Substitutions in an antibody Fv against a Mycobacteriales carrier domain-containing protein

The target is a carrier domain-containing protein from Mycobacteriales, possibly a single domain of it: METPSQPDVLRVSGSSHVREFLIEFIAEELELPTADVNDFSELVGDLGFDSLSFALGVSEIKGRFGIQLTKDDVFECKTLGALIELVESRL

The starting Fv, with its heavy chain (HC) and light chain (LC) each numbered sequentially: VH: QVQLKQSGAELVRPGASVKLSCKASGYTFTGKNINWLKKRPGQGLEWIARIYRKSGRVYYNENFKDKATLTAEKSSSNVYMQLSSLTSEDSAVYFCARKLIIRTPSGRQRTLVWGTGTTVTVSS VL: DIVMTQSQKFMSTSGGDRVSITCKTSQNIRSSVAWFQQKPGQSPKLLIYSASNRYTGVSDRFTGSGSGTEFIFTISYAQSEDLADYFCHQRFLQPLTFGAGTKLELK

Modelled complex:
Amino acid sequence: METPSQPDVLRVSGSSHVREFLIEFIAEELELPTADVNDFSELVGDLGFDSLSFALGVSEIKGRFGIQLTKDDVFECKTLGALIELVESRL
Amino acid sequence: QVQLKQSGAELVRPGASVKLSCKASGYTFTGKNINWLKKRPGQGLEWIARIYRKSGRVYYNENFKDKATLTAEKSSSNVYMQLSSLTSEDSAVYFCARKLIIRTPSGRQRTLVWGTGTTVTVSS
Amino acid sequence: DIVMTQSQKFMSTSGGDRVSITCKTSQNIRSSVAWFQQKPGQSPKLLIYSASNRYTGVSDRFTGSGSGTEFIFTISYAQSEDLADYFCHQRFLQPLTFGAGTKLELK
């Protein structure tokens, strides 16, 4: 059994709030099943972000978390997992 | 293929409100967001707002935030736009439109597929 | 707001000629332009997306080109069924904006 000896649940809970928000936003914006959106998904290559997608993402992150990113900040993440980490690092 | 059916023409008095409907139908895909647009004779199209049916998110053009209110039914594909405090400037054809996603070898491209339009006439 | 400018309100054709319509934008929008055709009493129809790609079923007489701030829509051999209003559209940023349109008329 490979259960952690000290649960990382508290940190995962914070990560879950950002992750859940971003997955739901992206799935609805890009009209994808939520099952097709995960941490390894490339924003451009897999999900199909365009300029409007990046602009709306920046706006929604600011509205939900108070974090001001640029479109380039989001673009440079490459994957959803990296974007989640960026947002969490700015909380 | 998804079709957008809009409610019939409206003749209304100044100062009144009107509620326009847009219903997505079709076998393959029902759009999850609906845009509303205004077309007056001799003028370009104006984007009013967009509603995301599942989340209820709405983005308004600032010029229309005090004029238009978008709602969606949770149990159907119906989307509504209410126009308030009507004036002669509100006489126009109003379109709903959905995002069309086009898959290409280089990725996904996006554009609009338009509904049938609803003419609103504000009489004196 | 991104302003989409079609300086020509009207264009005339004698039939069989080349017609070109220009759309200029107030800022660089890369290739995020679509071109629509609208006939009286009808909904707009997509002809060109992403500046230069023809939508399915659109005649190869219709072409689009340009990037950045200037985009050109061309009809290589104008025919009577091409008499319509043509407008450009951007989805680079909100609010979504449109050109005022160019009406192609018979001369």
């Amino acid at each position: 059994m490979e259960t952690p000896s000290q649960p990382d649940v508290l940190r995962v809970s914070g990560s879950s709030h950002v992750r859940e928000f971003l997955i739901e936003f992206i799935a609805e914006e890009l009209e994808l099943p939520t099952a097709d959106v995960n941490d390894f998904s490339e924003l451009v290559g897999d999900l199909g972000f365009d300029s409007l997608s990046f602009a709306l993402g920046v706006s929604e992150i600011k509205g939900r978390f108070g974090i001001q990113l640029t479109k380039d900040d989001v673009f440079e993440c490459k994957t959803l997992g990296a974007l989640i980490e960026l947002v969490e690092s700015r909380l | 293929q998804v079709q957008l059916k809009q409610s019939g023409a409206e003749l209304v008095r100044p100062g009144a409100s009107v509620k326009l409907s847009c219903k997505a139908s079709g076998y393959t895909f029902t759009g999850k967001n609906i845009n509303w647009l205004k077309k007056r004779p001799g003028q370009g199209l104006e984007w009013i707002a967009r509603i995301y049916r599942k989340s209820g998110r709405v983005y308004y053009n600032e010029n229309f935030k005090d004029k238009a209110t978008l709602t969606a039914e949770k149990s159907s594909s119906n989307v509504y736009m209410q126009l308030s405090s009507l004036t002669s400037e509100d006489s126009a054809v109003y379109f709903c439109a959905r995002k069309l996603i086009i898959r290409t070898p280089s990725g996904r491209q996006r554009t609009l597929v338009w509904g049938t339009g609803t003419t609103v006439t504000v009489s004196s | 707001d991104i302003v989409m400018t079609q300086s020509q309100k009207f264009m005339s054709t004698s039939g069989g000629d080349r017609v070109s319509i220009t759309c200029k934008t107030s800022q660089n929008i890369r290739s995020s332009v679509a071109w629509f055709q609208q006939k009286p009493g009808q909904s707009p129809k997509l002809l060109i997306y992403s500046a230069s790609n023809r939508y399915t079923g659109v005649s190869d007489r219709f072409t689009g080109s340009g990037s950045g701030t200037e985009f050109i829509f061309t009809i290589s051999y104008a025919q009577s069924e091409d008499l319509a209003d043509y407008f450009c559209h951007q989805r680079f940023l909100q609010p979504l904006t449109f050109g005022a349109g160019t009406k192609l008329e018979l001369k």

All structures and binding effects described here are computed predictions, not experimental measurements.

1. Changing R to K at HC position 57 and R to V at HC 108 is expected to give a much weaker binder than the starting design, which serves as the reference. HC R57 forms salt bridges with target E28 and E29 and rests against F25, while HC R108 hydrogen-bonds to the target D46 backbone. Lysine keeps the charge but not arginine's broad bonding group, and valine's side chain cannot hydrogen-bond. No reliable complex is predicted.

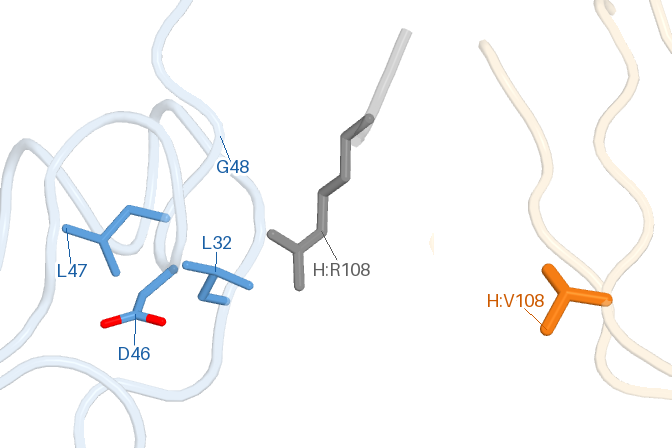
HC R to V at 108, overlaid on the reference pose near target L32 and D46, with the old side chain gray, the new orange and target residues blue. Only one of the repeated predictions is pictured each time, with dashes for its possible hydrogen bonds; only those that persist from model to model count as bonds in the text.

2. With Y to L at HC 52, R to Y at HC 57 and R to Y at LC 91, the candidate is expected to be a much weaker binder. It cannot be placed with confidence. The substitutions remove HC Y52's hydrogen bond to target E29 and the arginine salt bridges to E28, E29 and D50, probably leaving this acidic surface short of partners.

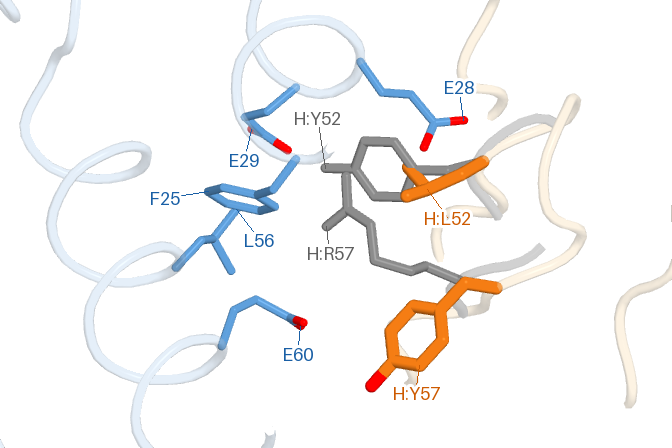
HC R to Y at 57 and Y to L at 52, overlaid near target F25, E28 and E29.

3. A much weaker binder is expected from R to D at HC 108 with L to F at LC 93. Aspartate replaces a donor to the target D46 backbone and may be repelled there. Phenylalanine adds bulk where LC L93 only grazes target L52, A55 and K71. Without a dependable structure, both explanations are tentative.

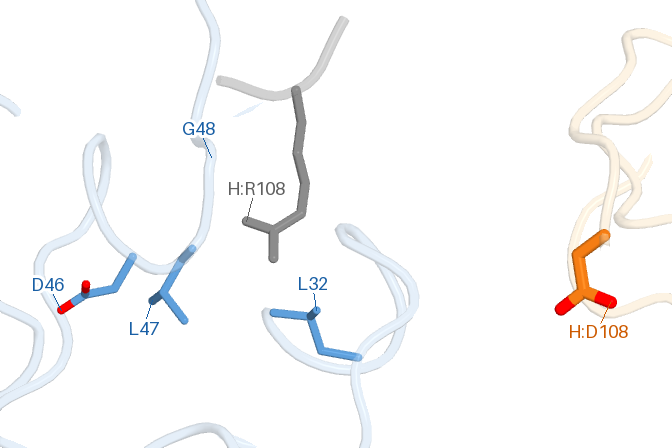
HC R to D at 108, overlaid near target D46, L47 and G48.

4. This candidate combines R to S at HC 53, R to L at HC 57 and L to M at LC 93, and is expected to be a far weaker binder. Its placement is uncertain. HC R53 and LC L93 make only marginal contact, so suspicion falls on HC 57, where leucine cannot pair with target E28 and E29.

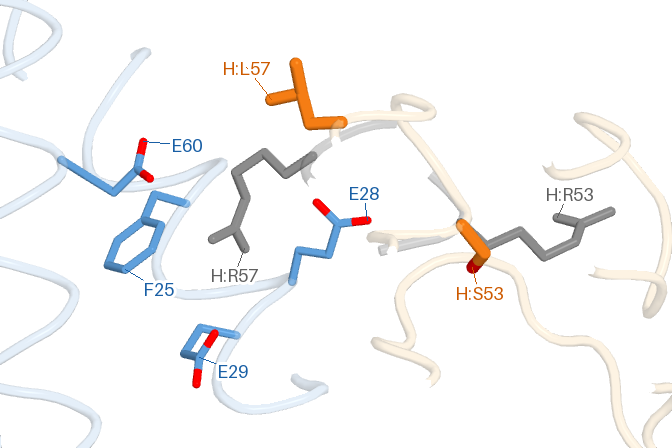
HC R to L at 57 and R to S at 53, overlaid near target F25, E28 and E29.

5. The substitutions N to H at HC 33, S to N at HC 55 and F to V at LC 92 are expected to make a much weaker binder. In the reference, HC N33 hydrogen-bonds to target E31, HC S55 bonds to target E28, and LC F92 lies against target S51. Larger polar groups may misalign those bonds, and valine offers less surface, but no trustworthy pose emerges to confirm this.

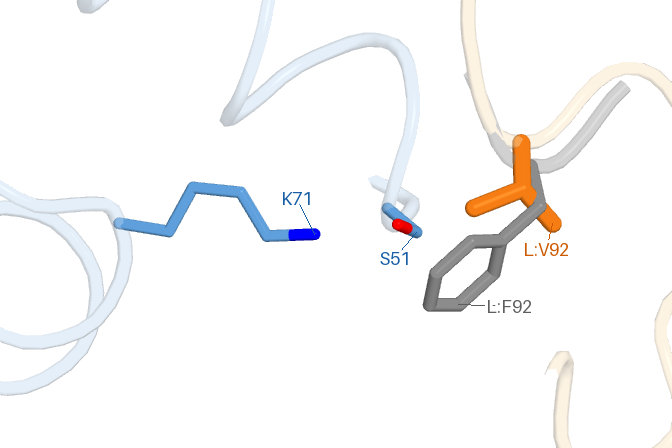
LC F to V at 92, overlaid near target S51 and K71.

6. A candidate with V to T at HC 58, I to F at HC 101 and Q to L at LC 94 is expected to be a stronger binder, and becomes the reference. HC F101 keeps isoleucine's contact with target E31 and adds L30, while LC 94 extends its reach from target L52 to L56 as well. HC 58 has no lasting contact, and HC R108 moves its hydrogen bond from the backbone of target D46 to that of L30. Better burial of the target's leucines plausibly explains the joint gain.

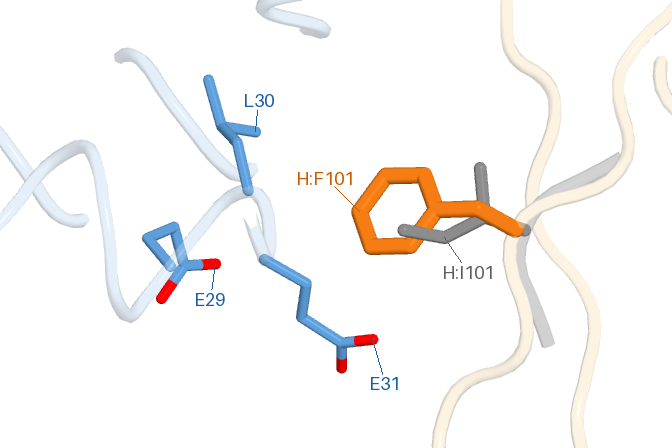
HC I to F at 101, beside target E29, L30 and E31.

7. Changing K to G at HC 54, F to V at HC 101 and L to F at LC 96 is expected to produce a much weaker binder. No convincing complex is found. Valine is probably too short to cover target L30 and E31, glycine may loosen the backbone that bonds to target E28, and LC F96 could crowd target L52.

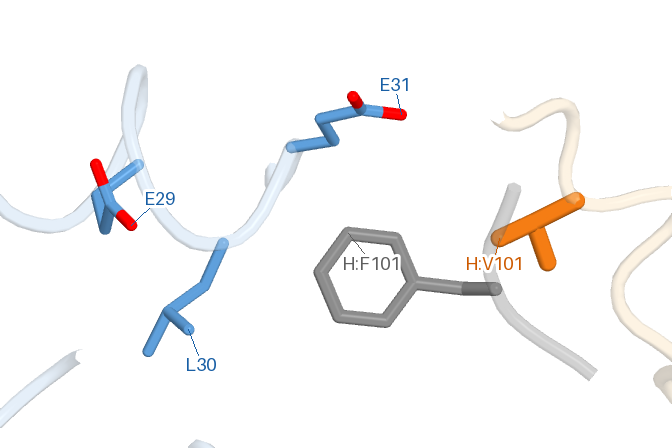
HC F to V at 101, overlaid near target E29, L30 and E31.

8. With K to N at HC 32, R to E at HC 57 and R to I at HC 108, a much weaker binder is expected. The Fv adopts a different pose. HC 32 trades a salt bridge to target E31 for hydrogen bonds to E29, and HC 108 leaves target L30 for D36. HC E57 holds none of arginine's contacts, consistent with repulsion by target E28 and E29.

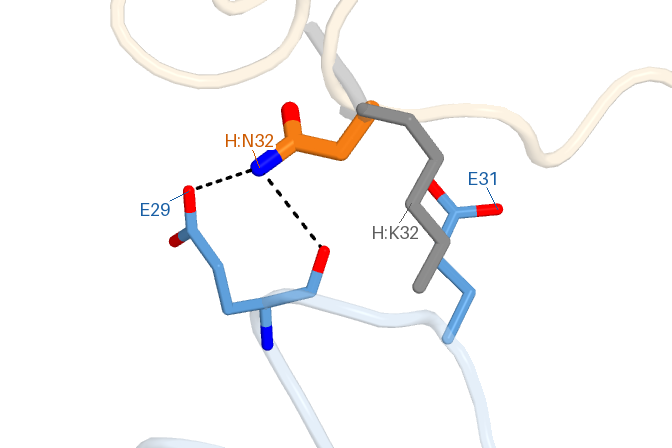
HC K to N at 32 near target E29 and E31, with the reference overlaid on the candidate's pose.

9. The candidate carrying K to L at HC 32, F to L at HC 101 and S to N at LC 31 is expected to be a weaker binder. HC 32 loses its salt bridge to target E31, and HC L101 no longer rests on target L30 and E31. LC 31 makes no stable contact in either form. A hydrogen bond gained between HC N33 and target E31 apparently fails to compensate.

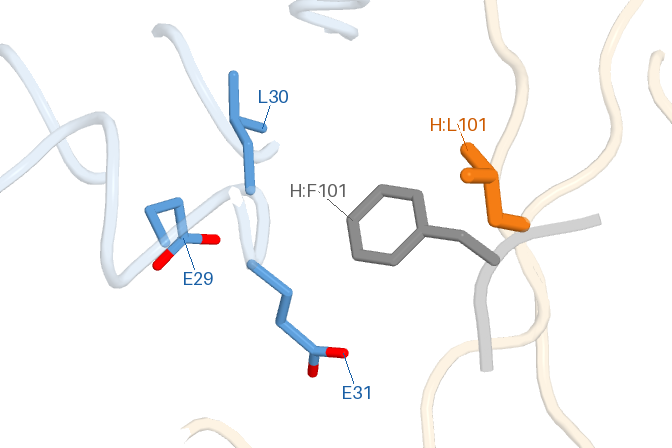
HC F to L at 101, beside target E29, L30 and E31.

10. Together, F to W at LC 92, L to N at LC 94 and L to E at LC 96 are expected to yield a much weaker binder. The pose is unresolved. Tryptophan may be too large against target S51, while asparagine and glutamate bring polar groups toward the nonpolar patch of target L52 and L56.

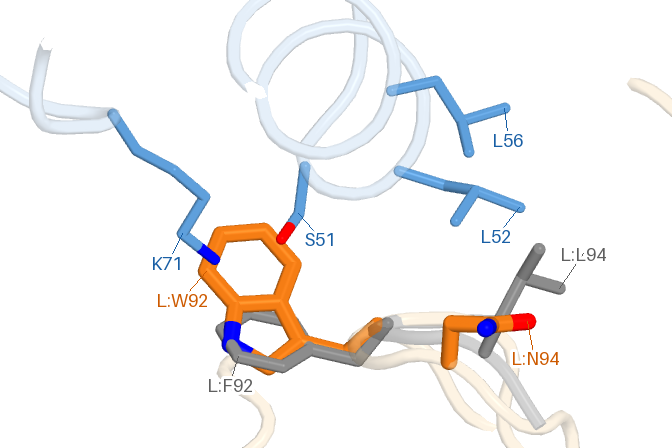
LC F to W at 92 and L to N at 94, overlaid near target S51, L52 and L56.

11. A far weaker binder is expected from K to E at HC 54, Y to A at HC 59 and R to Y at LC 91. HC 54 loses its backbone hydrogen bond to target E28, and LC 91 its salt bridge to target D50. Alanine removes both the ring lying on target L56 and the hydroxyl bonding to E60. Each loss may contribute.

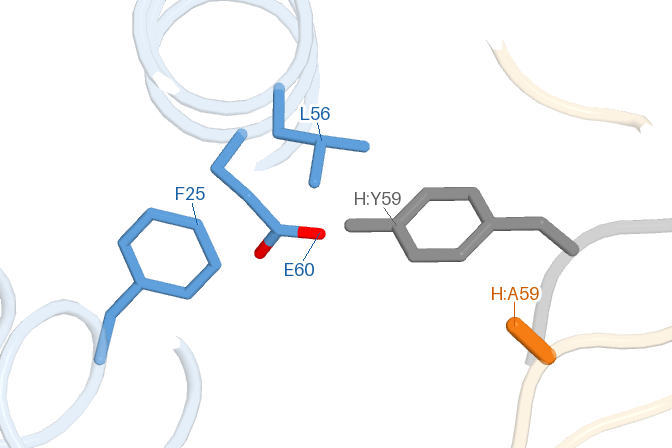
HC Y to A at 59, beside target F25, L56 and E60.

12. Combining G to L at HC 31, Y to A at HC 59 and F to W at HC 101 is expected to give a much weaker binder. It has no reliable placement. The tyrosine serving target L56 and E60 is again missing, tryptophan may fit poorly against target L30 and E31, and leucine adds bulk near target E28.

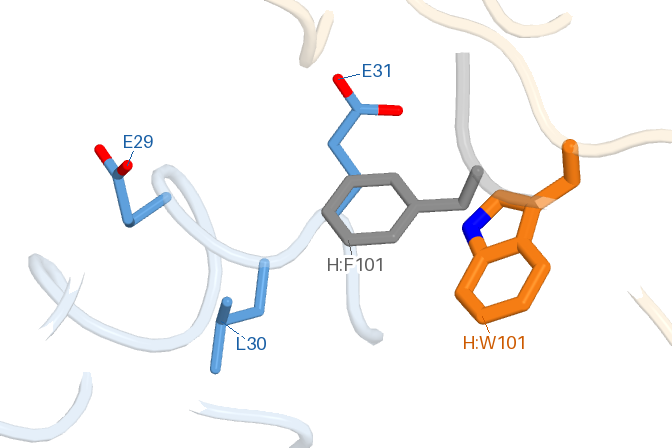
HC F to W at 101, overlaid near target E29, L30 and E31.

13. With R to P at HC 53, R to P at HC 108 and R to Y at LC 91, the candidate is expected to be a stronger binder and becomes the reference. HC 108 exchanges its bond to the target L30 backbone for packing against G48 and D50. HC P53 and LC Y91 make no lasting contact, so the LC salt bridge to target D50 is lost. However, HC K99 shifts its salt bridge from target E29 to E31, HC R110 gains one to target E29, and HC R103 takes over the target L30 backbone. Proline may reshape this HC loop favorably. LC Y91 also appears in candidates 2 and 11, suggesting that their other substitutions did the harm.

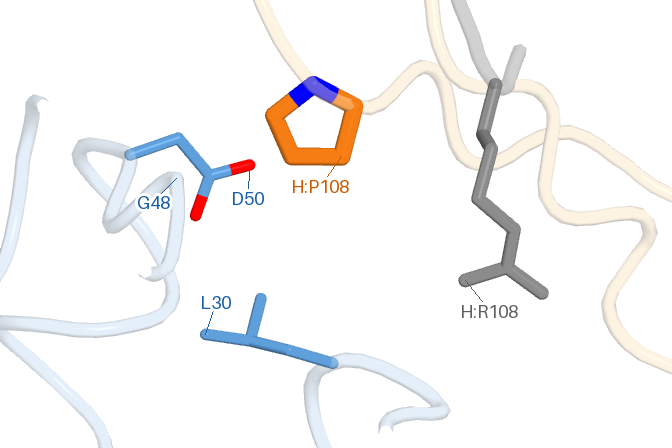
HC R to P at 108 near target L30, G48 and D50, with the earlier Fv overlaid on the candidate's pose.

14. A stronger binder is expected from K to R at HC 54 with R to D at LC 30, and both pass into the reference. Whereas HC K54 only brushes target E28, arginine forms a salt bridge with target E24, perhaps through its longer reach. LC 30 has no stable contact before or after, making the new bridge the likelier cause.

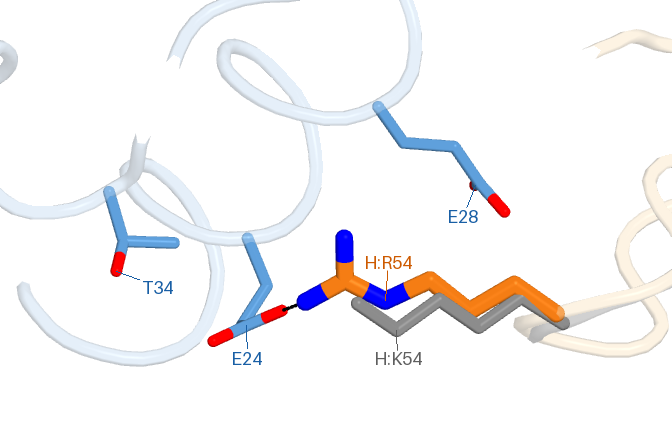
HC K to R at 54, beside target E24, E28 and T34.

15. Changing S to G at HC 106, V to F at LC 33 and L to D at LC 93 is expected to make a weaker binder. LC 93 trades packing against target S51 for a salt bridge to K71. Despite further gains elsewhere, HC R54 loses its bridge to target E24, and HC K99 its bond to the target E29 backbone. The other two substitutions have no steady partner and may act through loop shape.

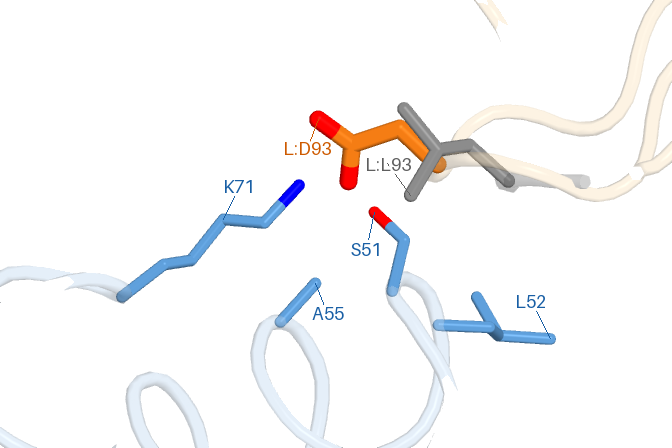
LC L to D at 93, beside target S51 and K71.

16. The candidate with K to I at HC 99 and S to N at LC 31 is expected to bind about as well as the reference, which is retained. Isoleucine gives up lysine's salt bridge to target E31 and its bond to the E29 backbone, while LC 31 stays unengaged. Those bonds seem dispensable, perhaps because the cost of stripping water from lysine offsets them.

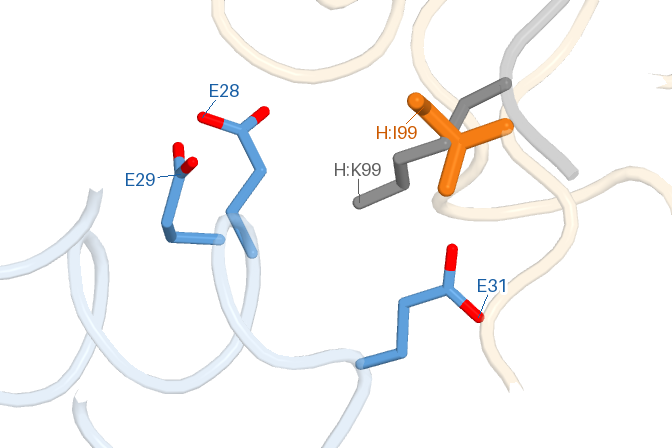
HC K to I at 99, beside target E28, E29 and E31.

17. Essentially unchanged binding is expected from T to D at HC 28, K to I at HC 99 and L to D at LC 93, so the reference stands. Neither new HC residue holds the target. LC D93 leaves target S51 and merely skims L52 and A55. The contacts do not explain this tolerance, but it suggests that aspartate alone does not account for candidate 15.

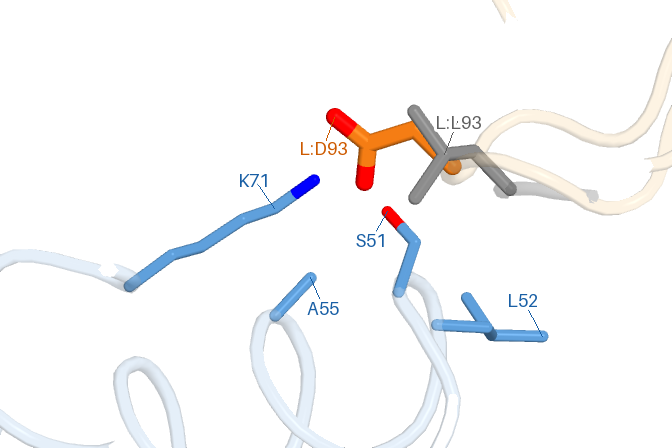
LC L to D at 93, beside target S51, L52 and A55.

The best design is candidate 14, which also carries the substitutions of candidates 6 and 13 and is expected to be a much stronger binder than the start. Its sequence is: VH: QVQLKQSGAELVRPGASVKLSCKASGYTFTGKNINWLKKRPGQGLEWIARIYPRSGRTYYNENFKDKATLTAEKSSSNVYMQLSSLTSEDSAVYFCARKLFIRTPSGPQRTLVWGTGTTVTVSS VL: DIVMTQSQKFMSTSGGDRVSITCKTSQNIDSSVAWFQQKPGQSPKLLIYSASNRYTGVSDRFTGSGSGTEFIFTISYAQSEDLADYFCHQYFLLPLTFGAGTKLELK

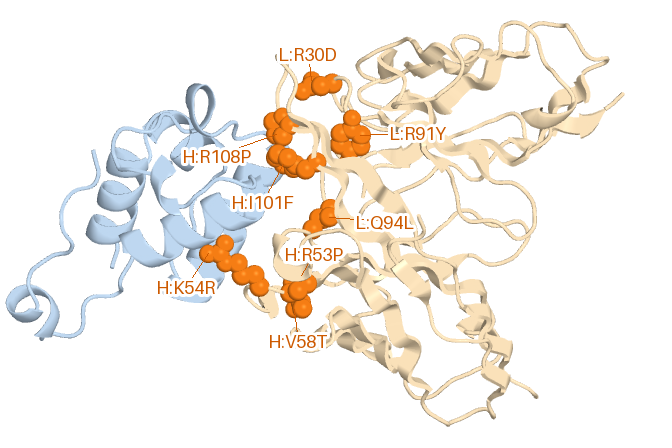
The final complex, with the target pale blue, the Fv pale orange and side chains that differ from the start as orange spheres.

The predictions favor positive side chains facing the target's acidic surface: HC R54 at target E24, HC R57 at target E28 and E29, HC K32 at target E31, and HC R110 at target E29 and D50. HC Y52, S55, Y59 and R103 add hydrogen bonds, whereas HC K99 appears replaceable. Well-sized nonpolar groups are also favored: HC F101 on target L30 and E31, HC P108 on target G48 and D50, and LC F92 on target S51. The changes to avoid, though seen only in combinations, are replacing HC R57 even with lysine, removing the charge of HC K32, truncating HC Y59, and shrinking or enlarging HC F101 or LC F92.